# Fitting a nanobody to the toxin RelE

A protein surface that mixes charged, polar and hydrophobic groups poses a chemical problem: a binder must cover the nonpolar parts while making up for the water it strips from the rest. The site considered here, on the bacterial addiction module toxin RelE, is such a surface, assembled from strands, loops and a short stretch of helix.

Target sequence: MRLLNKKLLEKLKRKNKGNLSLVRAIDKLIKDFEDNDWENQADLKISRADADKVHSDSFYFFNINIHRTMILIEFQDNEATVVWAGTHQEYETTFKNNRNTIKRWLRSNDWI

Starting nanobody (VHH): QVQLVETGGGLVQPGGSLRLSCTASGFTFEYYAMNWVRQAPGKGLEWLSGINASGYITSYADSVKGRFTISRDNAKNTLYLQMNSLQPDDTAVYFCARRRRGGKGYGLGGLDYWGQGTQVTVSS

Modelled complex:
Amino acid sequence: MRLLNKKLLEKLKRKNKGNLSLVRAIDKLIKDFEDNDWENQADLKISRADADKVHSDSFYFFNINIHRTMILIEFQDNEATVVWAGTHQEYETTFKNNRNTIKRWLRSNDWI
Amino acid sequence: QVQLVETGGGLVQPGGSLRLSCTASGFTFEYYAMNWVRQAPGKGLEWLSGINASGYITSYADSVKGRFTISRDNAKNTLYLQMNSLQPDDTAVYFCARRRRGGKGYGLGGLDYWGQGTQVTVSS
């Protein structure tokens, strides 16, 4: 599946280049997306059990080590887009582990 | 504010060609699938073509397959429709439309923002 907007993941790598487990986790996430053509959520969950659907059928959080990335997945287009990436603390500050806050953030940033 | 502006419409003879453009602003164009839709005089909306965000996957209605070509230039925030072998039945207002993120399918469902349209008239 094509993975768009990878620059957010590359930025997180650059800010944390001494953290080899994070760098490997990001590289594995990118590889998992680019090496697979998932047709639906069930196929996705077989390859990435950490996929956590957070809005509609299309927005998912993924774990990159203890940190997070949000990815929009458009299964019908075989295409995904990195929406957000950050540290665990940035995730808690930005989304407050709350579905309404996630939805407002998505709307405020023109994803929905 | 999302804006889509179509240009390139006009009068053309049967068998002729036109190229429509749609310039996008107010959103990150390269993250959205884009579509062309038309409305003939006194008729309903007809979905014509779609293209995914990256531009690698295209789809067409049977009525235009082989005659029309959708393309995009993400660096210029512009969507295109090349129309060849135009016939009088192609006379319509042509709209550029953005597909909502995370939707399923194609056609008219999930088109959230539309341009004002550009008139195409195919006449002798």

Residues are numbered sequentially along each chain, not by an antibody scheme, and CDR1, CDR2 and CDR3 are the nanobody's binding loops. Every structure and outcome below is a computed prediction rather than a measurement. The starting design, which has no reliable pose on the target, serves as the current lead until a variant outranks it.

## Step 1: Arg101Pro

Arg101Pro, in CDR3, ranks lower than the start and is dropped. Proline removes a positive charge and restricts the backbone, but neither design docks convincingly, so contacts cannot explain the difference.

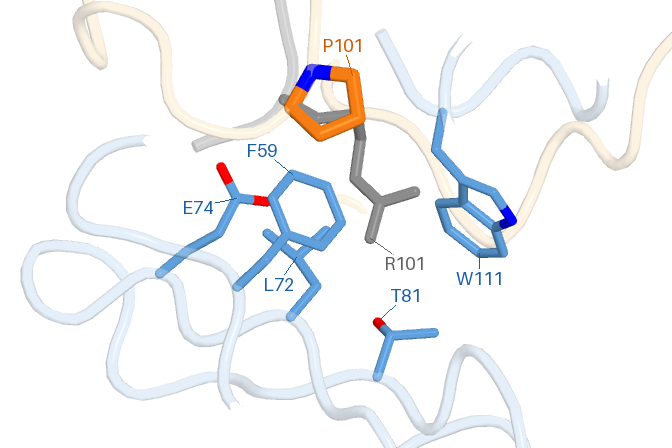
Arg101Pro, with the old side chain in gray, the new one in orange, and target residues including Leu72 and Trp111 in blue. Throughout, dashed lines are the polar contacts of just the one model drawn; the text goes by what most predictions agree on, which may be fewer bonds.

## Step 2: Tyr31Leu

The CDR1 substitution Tyr31Leu ranks higher and gives a new lead. A well-defined pose now appears, with the leucine resting against target Leu4 and Asn5. A purely nonpolar side chain may suit this patch better than tyrosine with its hydroxyl group.

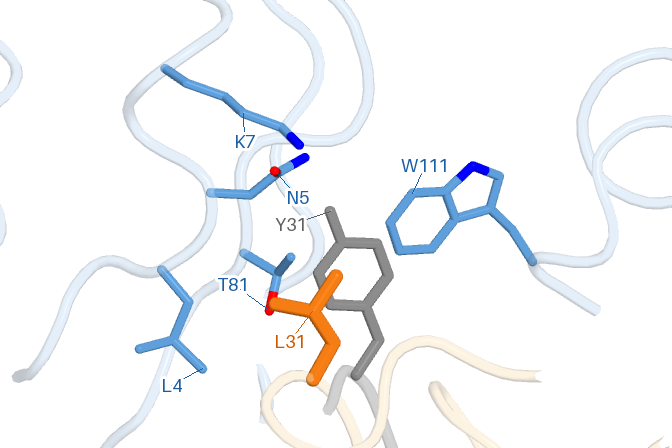
Tyr31Leu beside target Leu4, Asn5, Thr81 and Trp111.

## Step 3: Tyr106Thr

Tyr106Thr, in CDR3, leaves the ranking essentially unchanged, and tyrosine stays. Its ring lies against target Gln76, which the shorter threonine hardly reaches. That packing apparently contributes little at this stage.

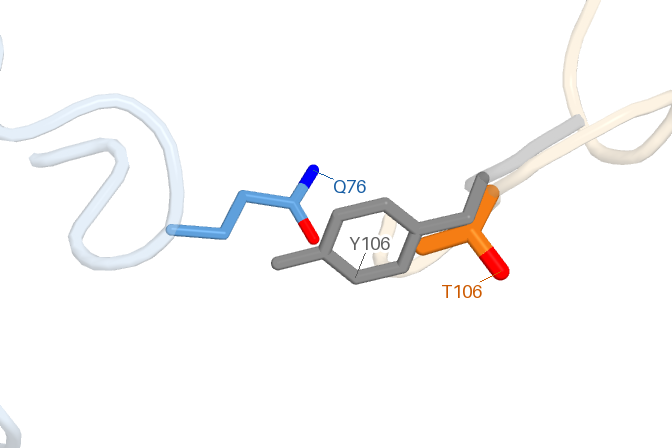
Tyr106Thr beside target Gln76.

## Step 4: Leu31His/Gly102Ile

Together, Leu31His in CDR1 and Gly102Ile in CDR3 rank far lower, and both are discarded. In the current lead, Leu31 meets target Leu4 and Asn5, and the Gly102 backbone hydrogen-bonds to target Ser58. The variant has no dependable pose. Histidine may be too polar, or isoleucine may crowd the loop, but the effects cannot be separated.

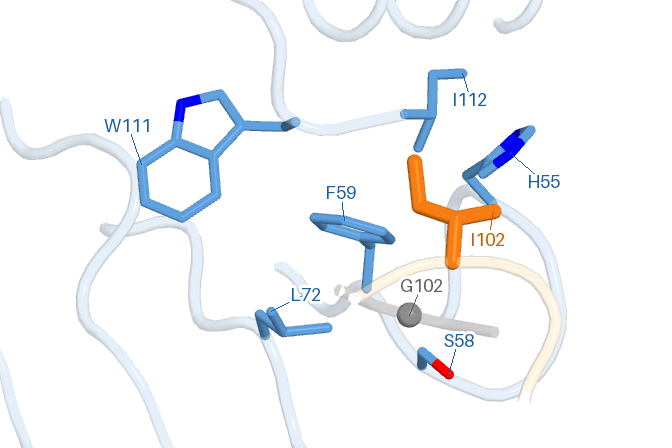
Gly102Ile, with the variant laid onto the earlier design's pose, near target Ser58, Phe59, Leu72 and Trp111.

## Step 5: Lys104Arg

With Lys104Arg in CDR3, the design ranks about the same, so lysine is retained. Either side chain forms a salt bridge with target Asp57, and the larger guanidinium group seems to add nothing to that pairing.

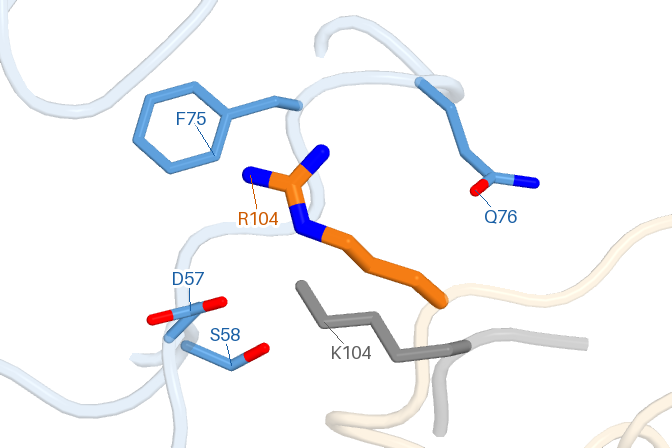
Lys104Arg with target Asp57, Ser58, Phe75 and Gln76.

## Step 6: Asn52Ser/Ile57Thr

The CDR2 pair Asn52Ser/Ile57Thr is expected to help, and both substitutions enter the lead. Asn52 lies against target Asp77 and Glu79 and hydrogen-bonds to the Asp77 backbone. Serine stays against Asp77 but bonds to Glu79 instead. Meanwhile, Thr57 keeps isoleucine's contact with Asp77 and takes over the bond to its backbone.

Small hydroxyl side chains plausibly suit this acidic stretch, although neither substitution can be credited alone. The gain comes even as binder Leu31 loses its packing against target Leu4.

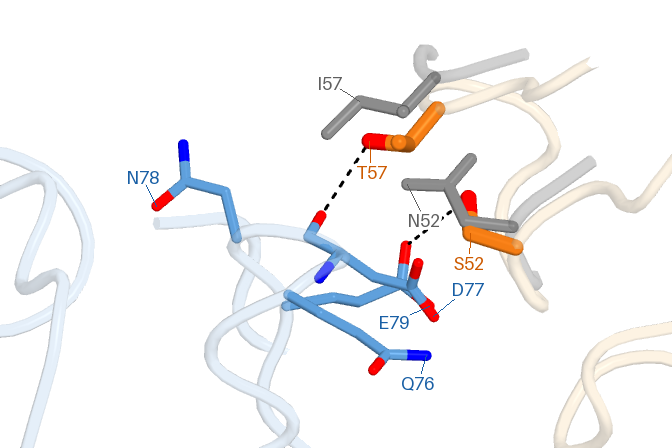
Asn52Ser/Ile57Thr alongside target Gln76, Asp77, Asn78 and Glu79.

## Step 7: Leu31Phe

Leu31Phe ranks about level with the current lead, which keeps its leucine. That residue now only grazes target Asn5, Thr81 and Trp111, whereas phenylalanine sits firmly against them. A larger hydrophobic group evidently fits, but closer contact does not guarantee a better design.

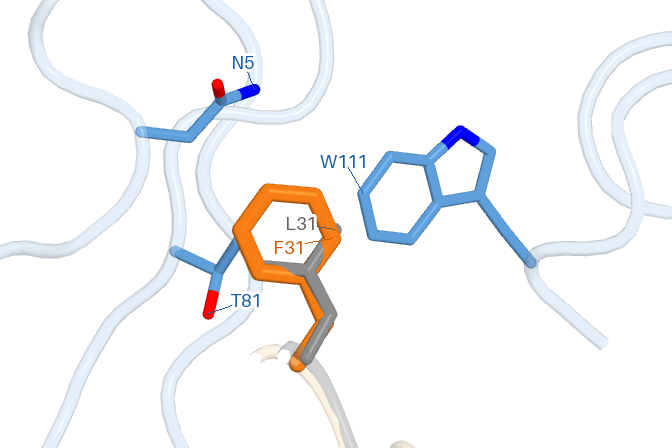
Leu31Phe among target Asn5, Thr81 and Trp111.

## Step 8: Ser52Lys

Ser52Lys is expected to hurt greatly and is rejected. Serine contacts target Asp77 and hydrogen-bonds to Glu79, while the lysine variant cannot be placed with confidence. A positive charge looks attractive beside these carboxylates, but the long side chain probably lacks room.

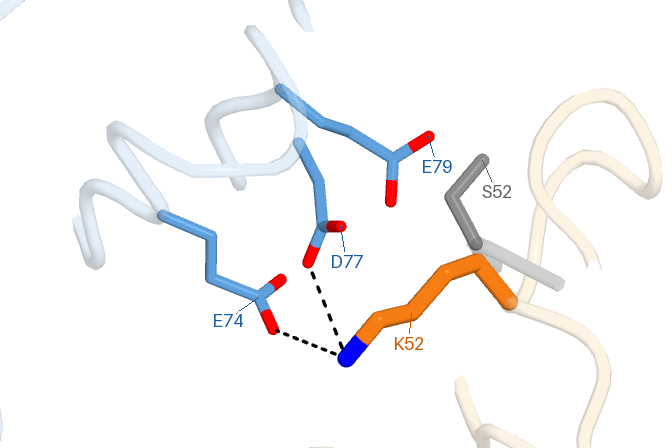
Ser52Lys near target Glu74, Asp77 and Glu79.

## Step 9: Leu31Glu

The Leu31Glu variant ranks far lower, so leucine remains. In place of its light contacts with target Asn5, Thr81 and Trp111, there is no settled pose at all. A carboxylate is costly to desolvate and may also be repelled by this acidic site. Taken with the other variants at position 31, this suggests a preference for nonpolar side chains.

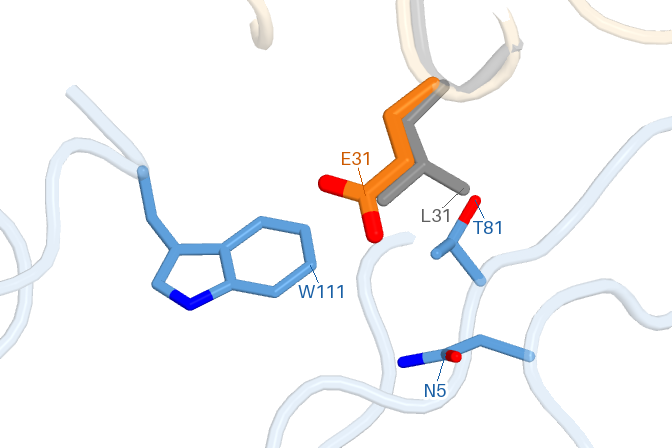
Leu31Glu, with the variant laid onto the earlier design's pose, near target Asn5, Thr81 and Trp111.

## Step 10: Tyr56Gly

Tyr56Gly, in CDR2, ranks higher and is carried forward. Tyrosine leans on target Arg2, whereas glycine only brushes Arg2 and Glu79. The contacts do not account for the gain. Removing the ring may relieve crowding, or glycine may allow a more comfortable turn.

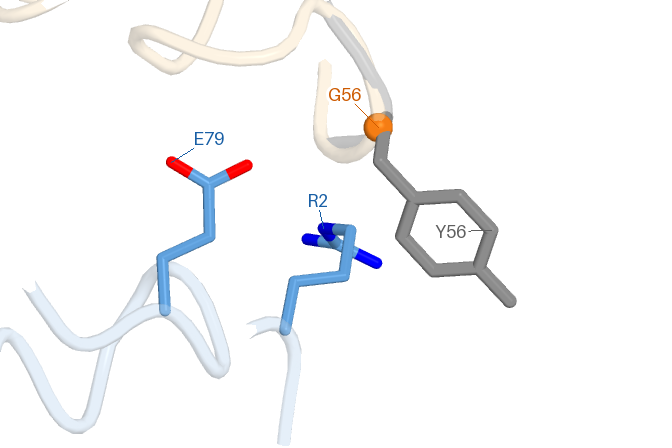
Tyr56Gly beside target Arg2 and Glu79.

## Step 11: Arg101Pro

Made in the current lead, Arg101Pro ranks higher and is kept. Arginine lies against target Leu72 and Trp111 and hydrogen-bonds to the Asp110 backbone. Proline gives up that bond but preserves the hydrophobic contact. Elsewhere, binder Leu31 settles against target Asn5 and the Gly102 backbone bonds to target Glu74, while Tyr106 loses its packing against target Gln76.

Proline may stiffen CDR3 while offering a nonpolar ring to the patch. The same substitution ranks lower in step 1, so its value depends on the surrounding sequence, perhaps because rigidity helps only once a pose is established.

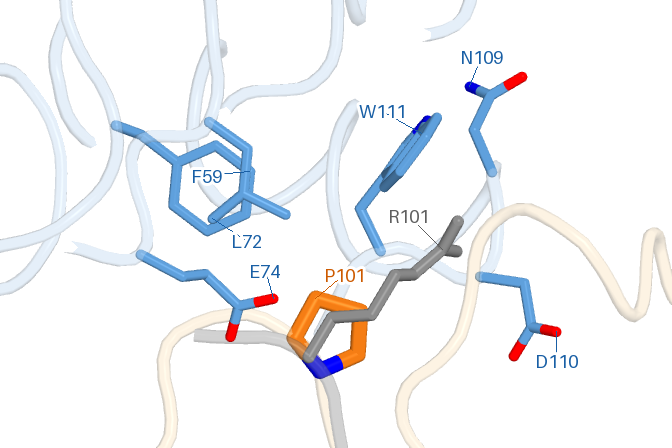
Arg101Pro with target Phe59, Leu72, Glu74, Asp110 and Trp111.

## Step 12: Gly103Val

Gly103Val, in CDR3, is expected to help and joins the lead. The glycine backbone hydrogen-bonds to target Gln76, which valine merely skims. Binder Tyr106 regains its packing against Gln76, and Gly102 loses its bond to target Glu74. These exchanges offer no clear explanation, though valine may favor a useful loop shape.

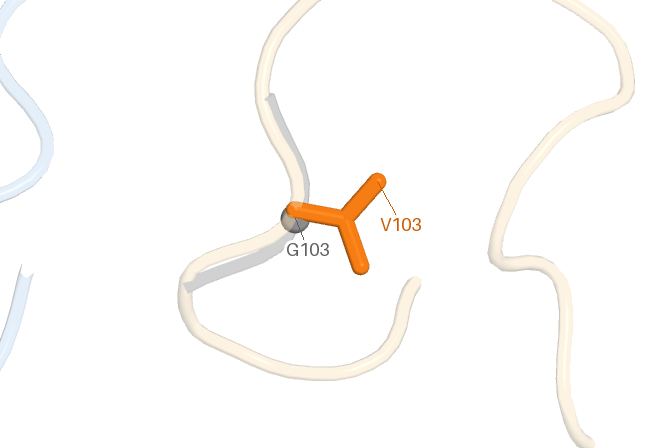
Gly103Val, with no target residue close enough to be drawn.

## Step 13: Ser54Thr/Arg98Thr

Combining Ser54Thr in CDR2 with Arg98Thr in CDR3 sends the design far lower, and neither is retained. In the current lead, Ser54 hydrogen-bonds to target Arg2 and Glu79, engages Glu79 through its backbone too, and touches Leu4. Arg98 forms a salt bridge with target Asp110.

In the variant, the pose shifts and neither threonine holds a consistent contact. Binder Tyr32 also loses its hydrogen bonds to target Asp110, and Thr57 its bond to the target Asp77 backbone. At least one of the replaced residues probably anchors the interface, but this step cannot say which.

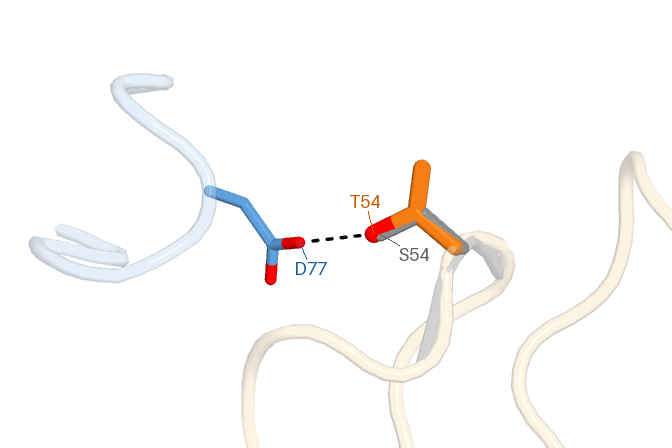
Ser54Thr, with the old binder laid onto the new pose, near target Asp77.

## Step 14: Ser52Ile

Ser52Ile ranks far below the current lead and is set aside. Isoleucine cannot reproduce serine's hydrogen bond to target Glu79, it adds branched bulk where serine meets Asp77, and no reliable pose results. Since asparagine supports a pose and lysine does not, the position appears to need a compact polar residue.

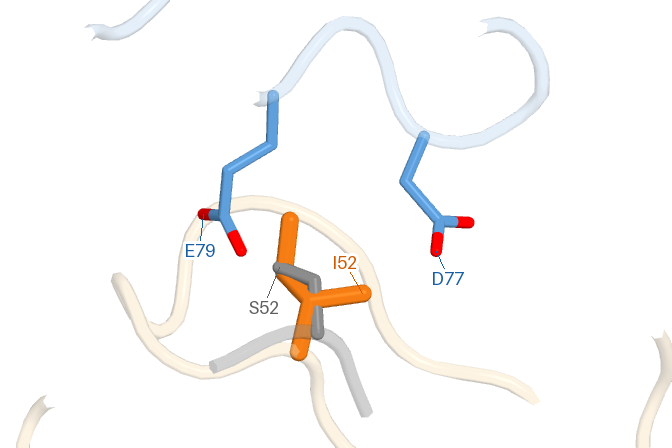
Ser52Ile beside target Asp77 and Glu79.

## Step 15: Tyr32Arg

With Tyr32Arg in CDR1, the design ranks higher and becomes the lead. Tyrosine hydrogen-bonds to the backbone and side chain of target Asp110. Arginine keeps the backbone bond and meets the carboxylate with a salt bridge.

Binder Arg99 also gains salt bridges with target Glu74 and Asp77, and Leu31 closes against target Thr81. In exchange, Arg100 loses its packing against target Ile112, and Gly102 its bond to target Ser58. Better charge complementarity is a likely reason for the gain.

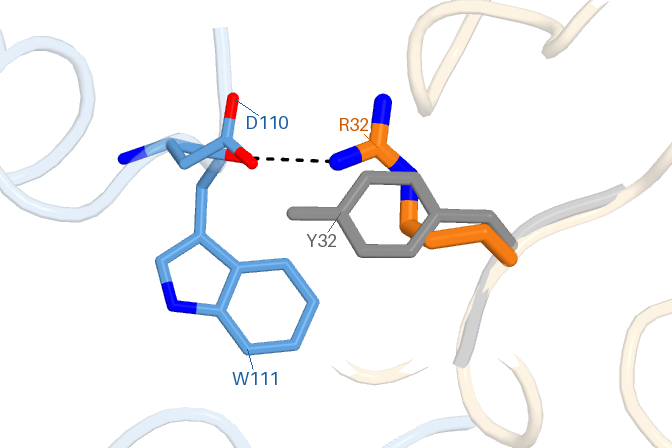
Tyr32Arg beside target Asp110 and Trp111.

## Step 16: Arg100Val

Arg100Val, in CDR3, makes no appreciable difference to the ranking, and arginine stays. Both residues have only glancing contact with target Ile112. The variant loses the Arg99 salt bridges to target Glu74 and Asp77, along with a Val103 backbone bond to target Gln76, so these interactions may be dispensable.

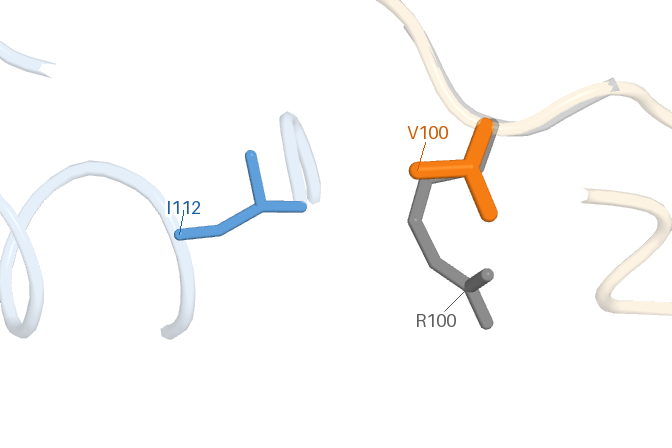
Arg100Val beside target Ile112.

## The resulting design

The best design is the lead from step 15, carrying Tyr31Leu/Tyr32Arg/Asn52Ser/Tyr56Gly/Ile57Thr/Arg101Pro/Gly103Val. It ranks far higher than the start, and its interface is predicted with confidence.

Final sequence: QVQLVETGGGLVQPGGSLRLSCTASGFTFELRAMNWVRQAPGKGLEWLSGISASGGTTSYADSVKGRFTISRDNAKNTLYLQMNSLQPDDTAVYFCARRRPGVKGYGLGGLDYWGQGTQVTVSS

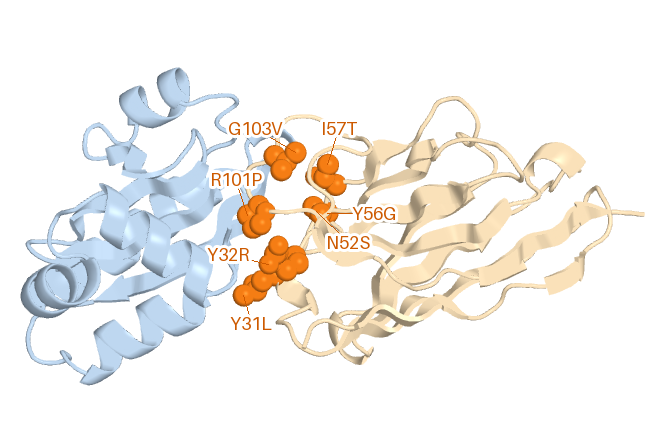
The final complex, with the target in pale blue, the binder in pale orange, and side chains that differ from the start as orange spheres.

## What this site wants from a binder

The predictions favor positive charge facing target Asp110, supplied by binder Arg32 and Arg98. In CDR2 they favor small hydroxyl side chains, with Ser52, Ser54 and Thr57 forming a hydrogen-bond network across target Arg2, Asp77 and Glu79. Glycine is preferred to tyrosine at position 56.

Nonpolar residues are favored at binder position 31, where leucine or phenylalanine meets target Asn5 and Thr81, and at 101, where proline covers target Leu72 and Trp111 in the established pose. Valine outranks glycine at 103, within a CDR3 stretch whose backbone bonds to target Glu74 and Gln76. Binder positions 100, 104 and 106 tolerate the alternatives tried.

The predictions argue against a negative charge at position 31 and a long or bulky side chain at 52, even one of complementary charge. They also disfavor Leu31His/Gly102Ile and Ser54Thr/Arg98Thr, so Ser54, Arg98 and Gly102 are best preserved until each is tested alone.